Substitutions in a minibinder against the ribonuclease P protein component

Target sequence: MLKPNVLRRKKDFSAIYNKGKSVGERYVVLFCRKNGLPYNRTAFLASKKVGNAVKRNRARRLMKESYRDLEADVDKGYDFIWIARNTIVNLKCADVKKSMEAASRKSGTLKKGRGQTGDRV

Starting binder, 94 residues: MSEIDEFLEKEPPFNTARAGLAVINQIDDDMSPEEKIKKGKEMLKFIAKKAKGNPELKKKALSSFADGIENFFEAQGVPTDEIDKELKKEEKKQ

Predicted complex (target, then binder):
Amino acid sequence: MLKPNVLRRKKDFSAIYNKGKSVGERYVVLFCRKNGLPYNRTAFLASKKVGNAVKRNRARRLMKESYRDLEADVDKGYDFIWIARNTIVNLKCADVKKSMEAASRKSGTLKKGRGQTGDRV
Amino acid sequence: MSEIDEFLEKEPPFNTARAGLAVINQIDDDMSPEEKIKKGKEMLKFIAKKAKGNPELKKKALSSFADGIENFFEAQGVPTDEIDKELKKEEKKQ
Repeated sequence: MLKPNVLRRKKDFSAIYNKGKSVGERYVVLFCRKNGLPYNRTAFLASKKVGNAVKRNRARRLMKESYRDLEADVDKGYDFIWIARNTIVNLKCADVKKSMEAASRKSGTLKKGRGQTGDRV
Repeated sequence: MSEIDEFLEKEPPFNTARAGLAVINQIDDDMSPEEKIKKGKEMLKFIAKKAKGNPELKKKALSSFADGIENFFEAQGVPTDEIDKELKKEEKKQ
């Protein structure tokens, strides 16, 4: 049974890759696009340069776990494709979350006031 | 000028996105897992042949397209073992 908040369809991936924003960070790459839905949809993918199947599965899990922590800070109505880079190997959730938060900030997908001026003023 | 040549002129992560697009265009959601696997293997063989005697292009293209194939298969619940095997086979032909 497929979860509704997971990107799977050819047309959805195509729309994000063709018409979405892309942002590169140290440990991840983000592709994102507004989806017109009241919720976000995600895919967590890994590069072959991350390593073997075990390492790639860990990288995907790590991004999923890190995203759960970040999700409260992210606006709704976006499709996200998260792709692990080879630099993610041997990292922990805190490191990956920081990279994912930076990508979300650059792409403009963070909720207002969360990633802009938290400690300043 | 082939789509592969243009693909490899871009820096990551754009190479990943373009490979993903090319893969998605070749594989339909309603194909059986066996048909998807066959198509994925055919793409890797085509890439290796298209790269001709250019080892650097071949290495980048095979890696990027294998990523695109396996990432899409993971999203669709298709096993990736045969794609890994084909990738290694095509890399050895160097």

The site on the ribonuclease P protein component combines a hydrophobic patch (Phe13, Tyr17, Phe31, Leu45) with basic residues (Arg8, Arg9, Lys10, Lys48, Lys49, Arg60). The binder covers it mainly with helices 2 and 4. Nothing here is measured in a lab: both structures and outcomes are computed. Each design is made from, and compared with, the best so far, called the parent sequence.

1. Problem: Weaker or stronger: the binder with D5E+E74Q? Solution: Stronger, by prediction, and this becomes the parent sequence. On helix 4, Glu74's salt bridge with target Arg60 gives way to packing by neutral Gln74, while binder Gln76 gains a hydrogen bond to the backbone of target Arg8. Position 5, on helix 1, has no lasting contact either way, so E74Q is the likelier cause, though it is not tested alone.

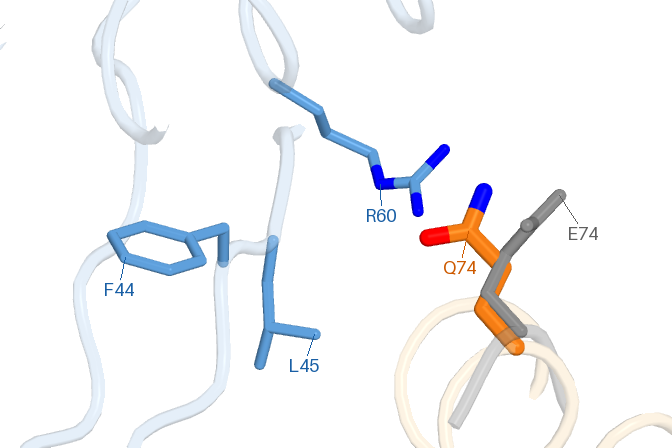
E74Q beside target Phe44, Leu45 and Arg60, with the old side chain gray, the new one orange and target residues blue. Each close-up shows one of several predicted models, with close polar atoms joined by dashes; a bond that most other predictions lack is treated as absent in the text.

2. Problem: How does A17I+G77F affect affinity for the target? Solution: Predicted affinity falls sharply. In the parent sequence, Ala17 on helix 2 rests against target Tyr17 and Phe31, and loop residue Gly77 grazes target Arg8. The design has no reliable bound structure. A poorer fit at 17 or lost loop flexibility could be responsible.

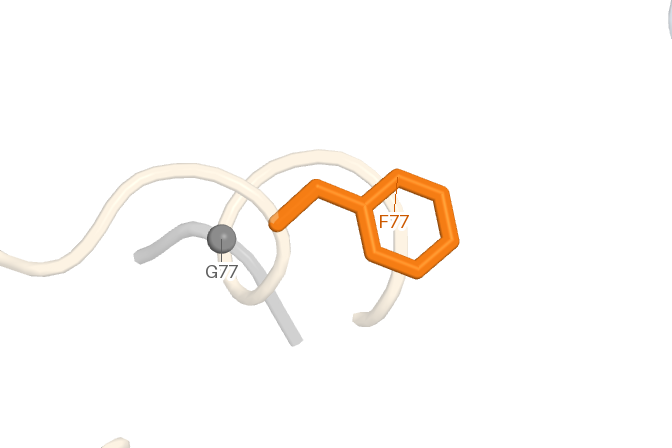
G77F overlaid on the parent's pose, with no target residue near enough to draw.

3. Problem: Would dropping Q76D+D84I from the panel mean missing a better binder? Solution: No, it is predicted to bind far worse and cannot be placed with confidence. Aspartate may be too short to keep Gln76's bond to the target Arg8 backbone, and isoleucine cannot replace the salt bridge from Asp84, on helix 5, to target Lys48.

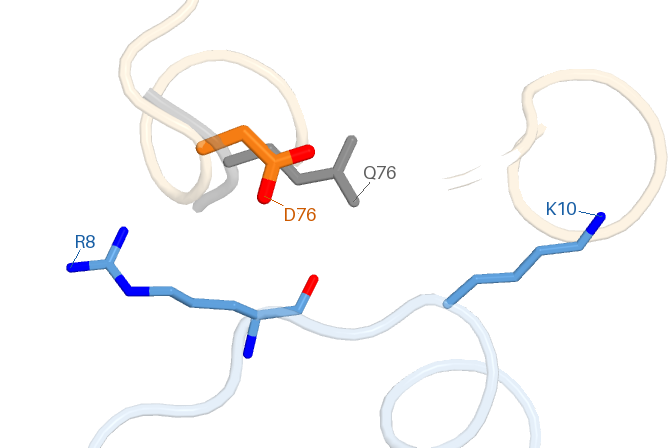
Q76D overlaid on the parent's pose, near target Arg8 and Lys10.

4. Problem: Weaker or stronger: the binder with F72Y+A75D? Solution: Far weaker in the model, with no dependable pose. Binder Phe72 lies against target Lys10 and Phe13, and binder Ala75 also touches that Phe13. Adding a hydroxyl and a charge probably suits this nonpolar contact poorly.

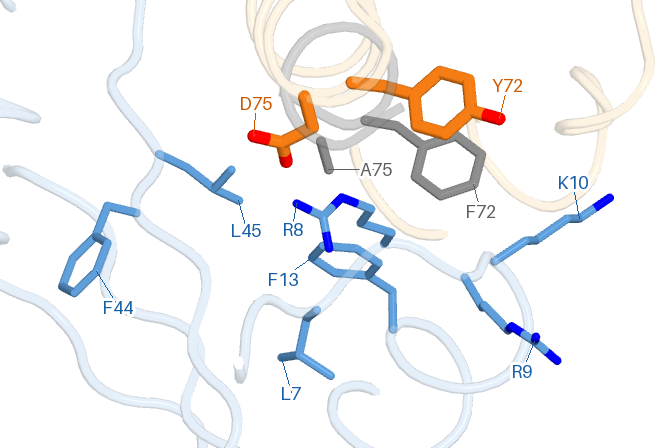
F72Y+A75D among target residues including Arg8, Lys10 and Phe13.

5. Problem: What does I27R+D84W do to affinity? Solution: Computed affinity drops steeply, and the binding mode is unresolved. Binder loop residue Ile27 bonds through its backbone to target Lys10, whose charge may repel an arginine. Tryptophan also removes the acid that pairs with target Lys48.

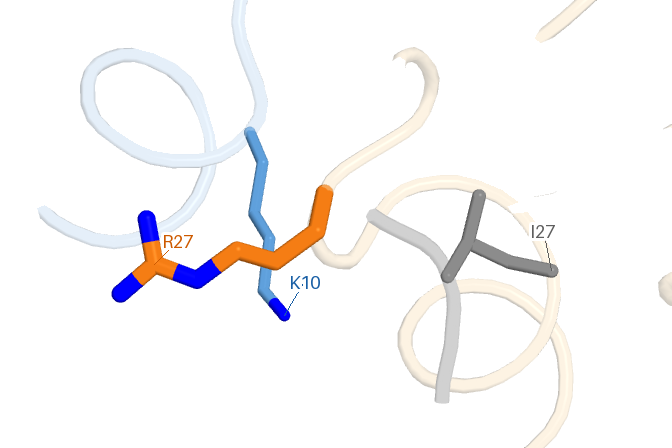
I27R overlaid on the parent's pose, near target Lys10.

6. Problem: If I skip A17L+L87V, do I miss a better binder? Solution: No, expected binding is far worse, with no clear placement. Leucine may fit target Tyr17 and Phe31 less neatly than Ala17 does. Binder Leu87 only brushes target Lys48, but valine, a poorer helix former, might unsettle helix 5.

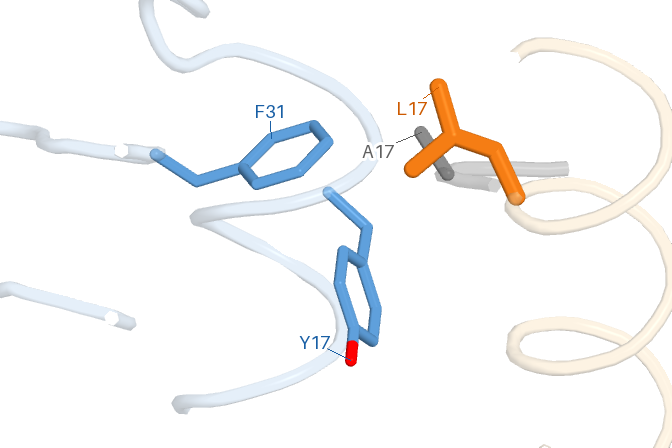
A17L beside target Tyr17 and Phe31.

7. Problem: Weaker or stronger: the binder with E70Q+Q76D? Solution: Much weaker, by prediction, and its position is uncertain. Binder Glu70 forms salt bridges with target Lys48 and Arg56, which glutamine cannot make. Shortening Gln76 again puts its bond to target Arg8 at risk, so either substitution could be responsible.

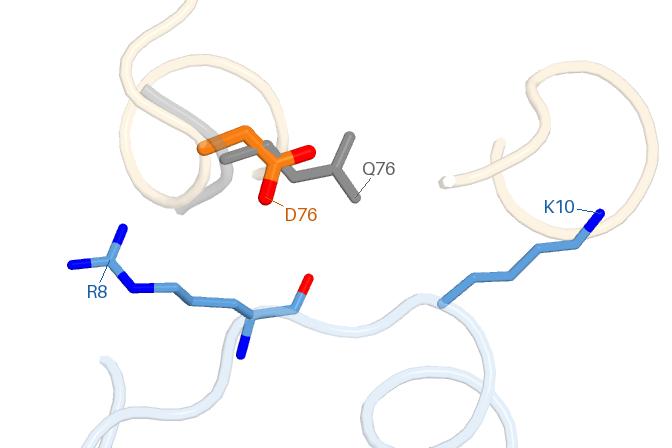
Q76D overlaid on the parent's pose, with target Arg8 and Lys10.

8. Problem: How does G20Y+L21M affect affinity? Solution: Modelled affinity decreases greatly, and no convincing complex emerges. On helix 2, Gly20 just reaches target Tyr17, while Leu21 lies against target Ser14 and Asn18. A tyrosine ring may find no room at 20, and flexible methionine may not reproduce leucine's fit.

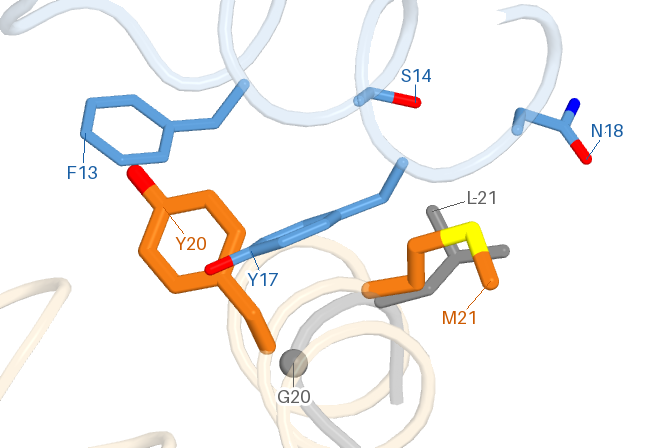
G20Y+L21M overlaid on the parent's pose, near target Phe13, Ser14, Tyr17 and Asn18.

9. Problem: Would dropping T16M+G20A mean missing a better binder? Solution: Yes, it is predicted to bind better and becomes the parent sequence. On helix 2, Thr16 touches only target Ile83, whereas Met16 also reaches target Leu45 and Ser47. Ala20 settles against target Tyr17, which glycine only skims. Both plausibly add hydrophobic packing and steady the helix. Elsewhere, binder Glu11 gains a salt bridge with target Arg85, and binder Pro12 and Pro13 meet target Lys49 and Val29, respectively, although Glu70 loses its bridge to target Arg56.

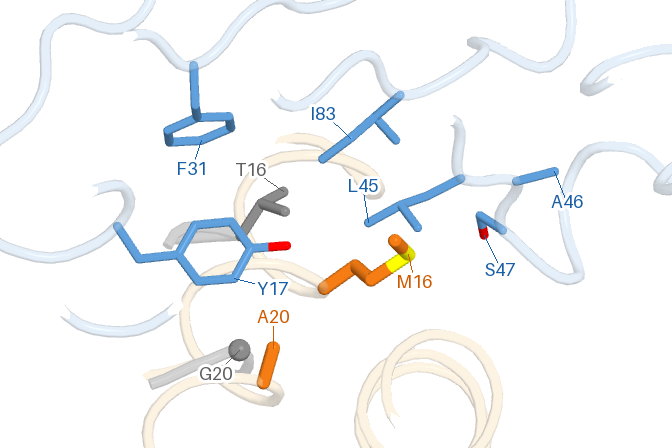
T16M+G20A among target residues including Tyr17, Leu45, Ser47 and Ile83.

10. Problem: Weaker or stronger: the binder with A17Y+L21I? Solution: Weaker, the model predicts. The new tyrosine keeps Ala17's contact with target Phe31 but loses target Tyr17, while Ile21 leaves target Ser14 and Asn18 for that same Tyr17. The contacts just gained by binder Glu11, Pro12 and Pro13 disappear, suggesting that helix 2 shifts.

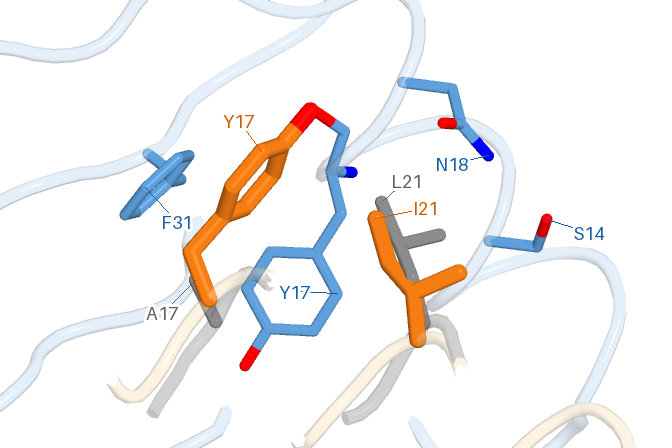
A17Y+L21I beside target Ser14, Tyr17, Asn18 and Phe31.

11. Problem: What does P12H+I27Q do to affinity? Solution: Predicted affinity declines sharply, leaving no trustworthy pose. Binder Pro12 touches target Lys49 and may help shape helix 2. Ile27 bonds to target Lys10 through its backbone, which glutamine could also do, so the contacts offer only a partial explanation.

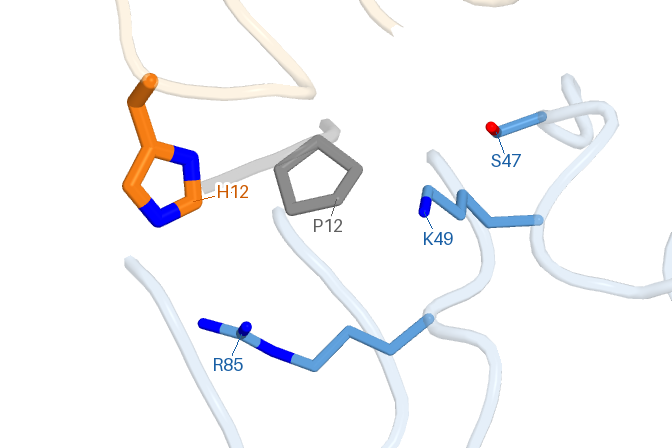
P12H overlaid on the parent's pose, near target Ser47, Lys49 and Arg85.

12. Problem: If I leave out L21F+I27R, do I miss a better binder? Solution: No, computed binding is far poorer, with no settled arrangement. A rigid ring may not suit Leu21's place against target Ser14 and Asn18, and arginine again brings positive charge near target Lys10.

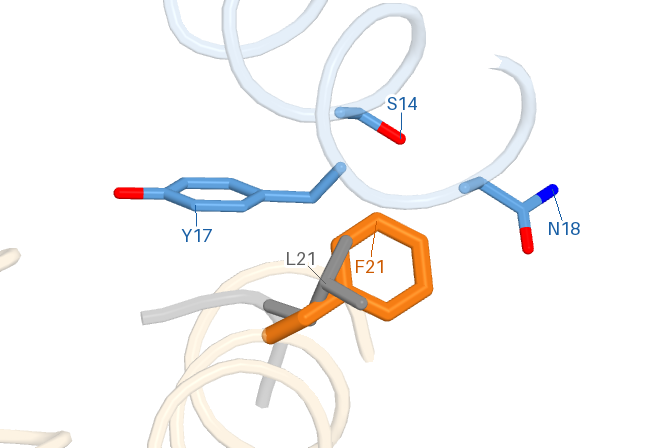
L21F beside target Ser14, Tyr17 and Asn18.

13. Problem: Weaker or stronger: the binder with A17I+L21F? Solution: Far weaker, by prediction, with no reliable complex. Ala17 and Leu21 sit a helical turn apart, together covering target Ser14, Tyr17, Asn18 and Phe31. Reshaping both probably spoils the fit of this face. Size alone is not the explanation, since the design with tyrosine at 17 suffers less.

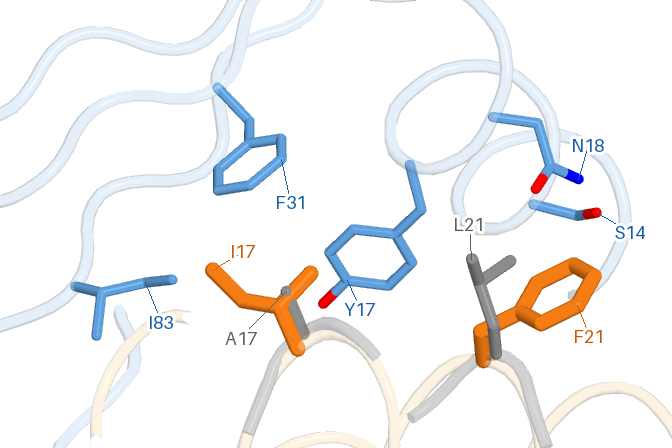
A17I+L21F beside target Ser14, Tyr17, Asn18, Phe31 and Ile83.

14. Problem: How does A20R+E70K affect affinity? Solution: Expected affinity falls greatly, and the pose is undetermined. Arginine puts a long, charged chain where Ala20 meets target Tyr17, and lysine turns Glu70's attraction to target Lys48 into likely repulsion.

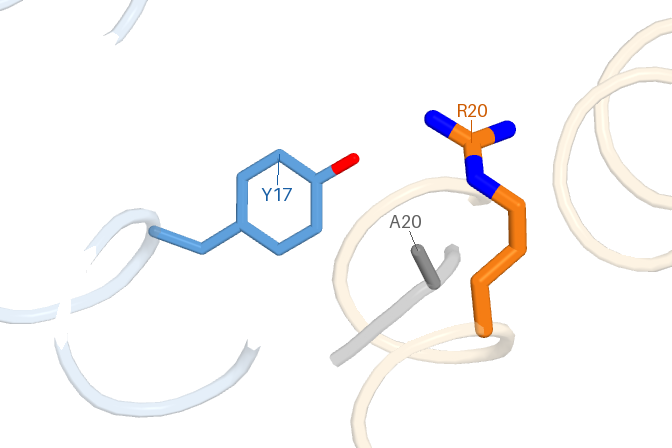
A20R overlaid on the parent's pose, near target Tyr17.

15. Problem: Would dropping I24V+K49E mean missing a better binder? Solution: Yes, it is predicted to bind better and becomes the parent sequence. On helix 2, Ile24 touches target Lys10 and Phe13. The smaller Val24 adds target Ser14 and Tyr17, perhaps by letting the helix sit closer, and the backbone bond to target Lys10 passes from position 24 to binder Asn25. Met16 gains target Val29 and Phe31, while binder Glu11, Pro12 and Phe14 lose contacts. Binder position 49, on helix 3, has no lasting contact before or after, though added negative charge could favor this basic target.

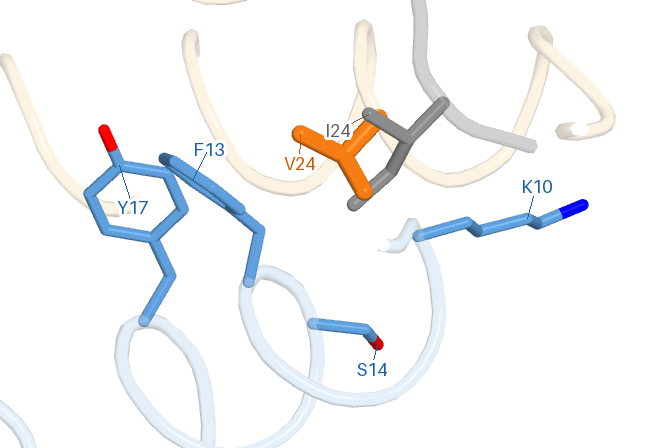
I24V beside target Lys10, Phe13, Ser14 and Tyr17.

16. Problem: Weaker or stronger: the binder with L21M+Q74L? Solution: Much weaker in the model. Met21 keeps target Tyr17 and Asn18 but loses Ser14. Leu74 rests on target Arg60 and cannot supply Gln74's current hydrogen bond to the target Ala46 backbone. Despite some gains elsewhere, Met16 leaves target Val29 and Phe31, and Val24 leaves target Tyr17, suggesting poorer coverage of the hydrophobic patch.

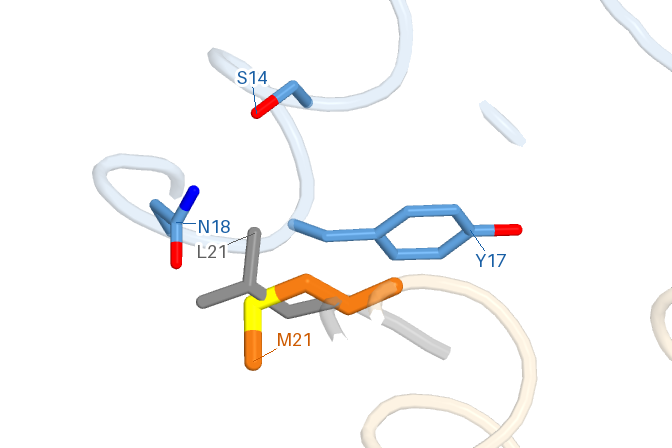
L21M beside target Ser14, Tyr17 and Asn18.

17. Problem: What does D67E+F72L do to affinity? Solution: Predicted affinity drops sharply. On helix 4, Glu67 keeps Asp67's salt bridge with target Lys49 but loses the hydrogen bond to target Ser47. Leu72 keeps target Phe13 but no longer reaches Lys10. Binder Asn25 and Asn71 also lose hydrogen bonds, to target Ser14 and the Ser47 backbone. Preserving charge and hydrophobicity is apparently not enough when shape changes.

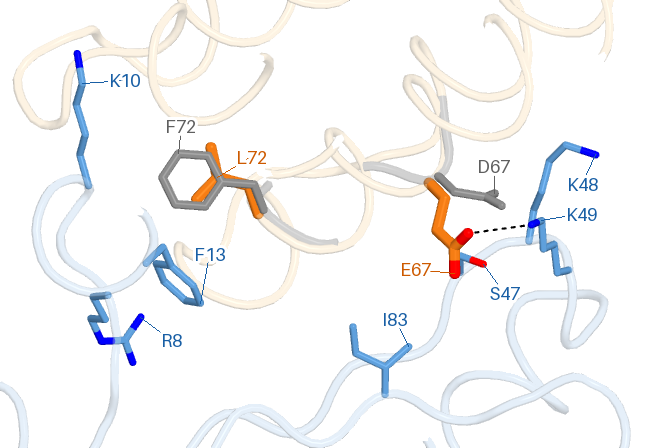
D67E+F72L among target residues including Lys10, Phe13, Ser47 and Lys49.

18. Problem: If I skip D67E+Q76D, do I miss a better binder? Solution: No, modelled binding is far worse, with no credible placement. Lengthening Asp67 and shortening Gln76 may disrupt their respective hydrogen bonds to target Ser47 and the target Arg8 backbone.

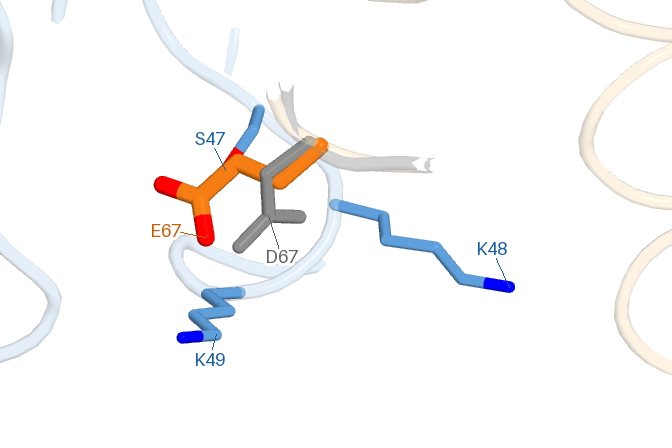
D67E overlaid on the parent's pose, near target Ser47, Lys48 and Lys49.

The best overall is design 15, carrying D5E+T16M+G20A+I24V+K49E+E74Q. It is predicted to bind far better than the start, with a confidently modelled interface.

Final sequence: MSEIEEFLEKEPPFNMARAALAVVNQIDDDMSPEEKIKKGKEMLKFIAEKAKGNPELKKKALSSFADGIENFFQAQGVPTDEIDKELKKEEKKQ

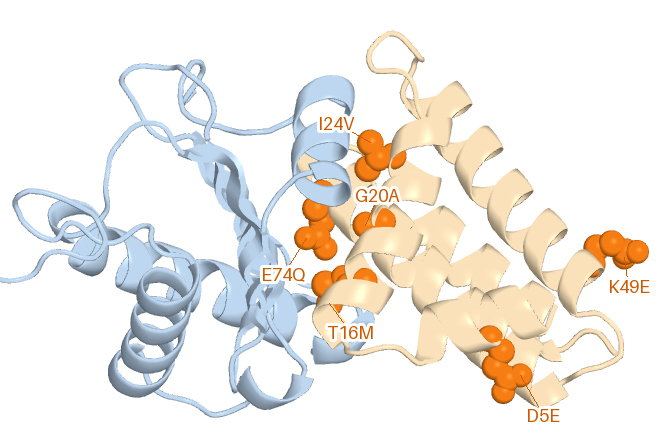
The final complex, with the target pale blue, the binder pale orange and side chains that differ from the start as orange spheres.

What does this target want from a binder? Because substitutions come in pairs, individual preferences are inferences. On helix 2, the predictions favor a closely fitted nonpolar face: flexible Met16 reaching target Val29 and Phe31, small Ala17 and Ala20 against target Phe31 and Tyr17, and aliphatic Leu21 and Val24 along the target helix from Lys10 to Asn18. On helix 4, they favor aromatic Phe72 and small Ala75 against target Phe13.

Around this core, they favor neutral amides at binder positions 71, 74 and 76, bonding to the target backbone. They also favor acids beside target lysines: Asp28 at Lys10, Asp67 at Lys49, and Glu70 and Asp84 at Lys48.

The predictions argue against enlarging binder Ala17, going as large as tyrosine or arginine at 20, replacing Leu21 or Ile27, adding polarity against target Phe13, or removing the acids near target Lys48. Even modest substitutions such as D67E and Q76D appear only in designs predicted to bind far worse.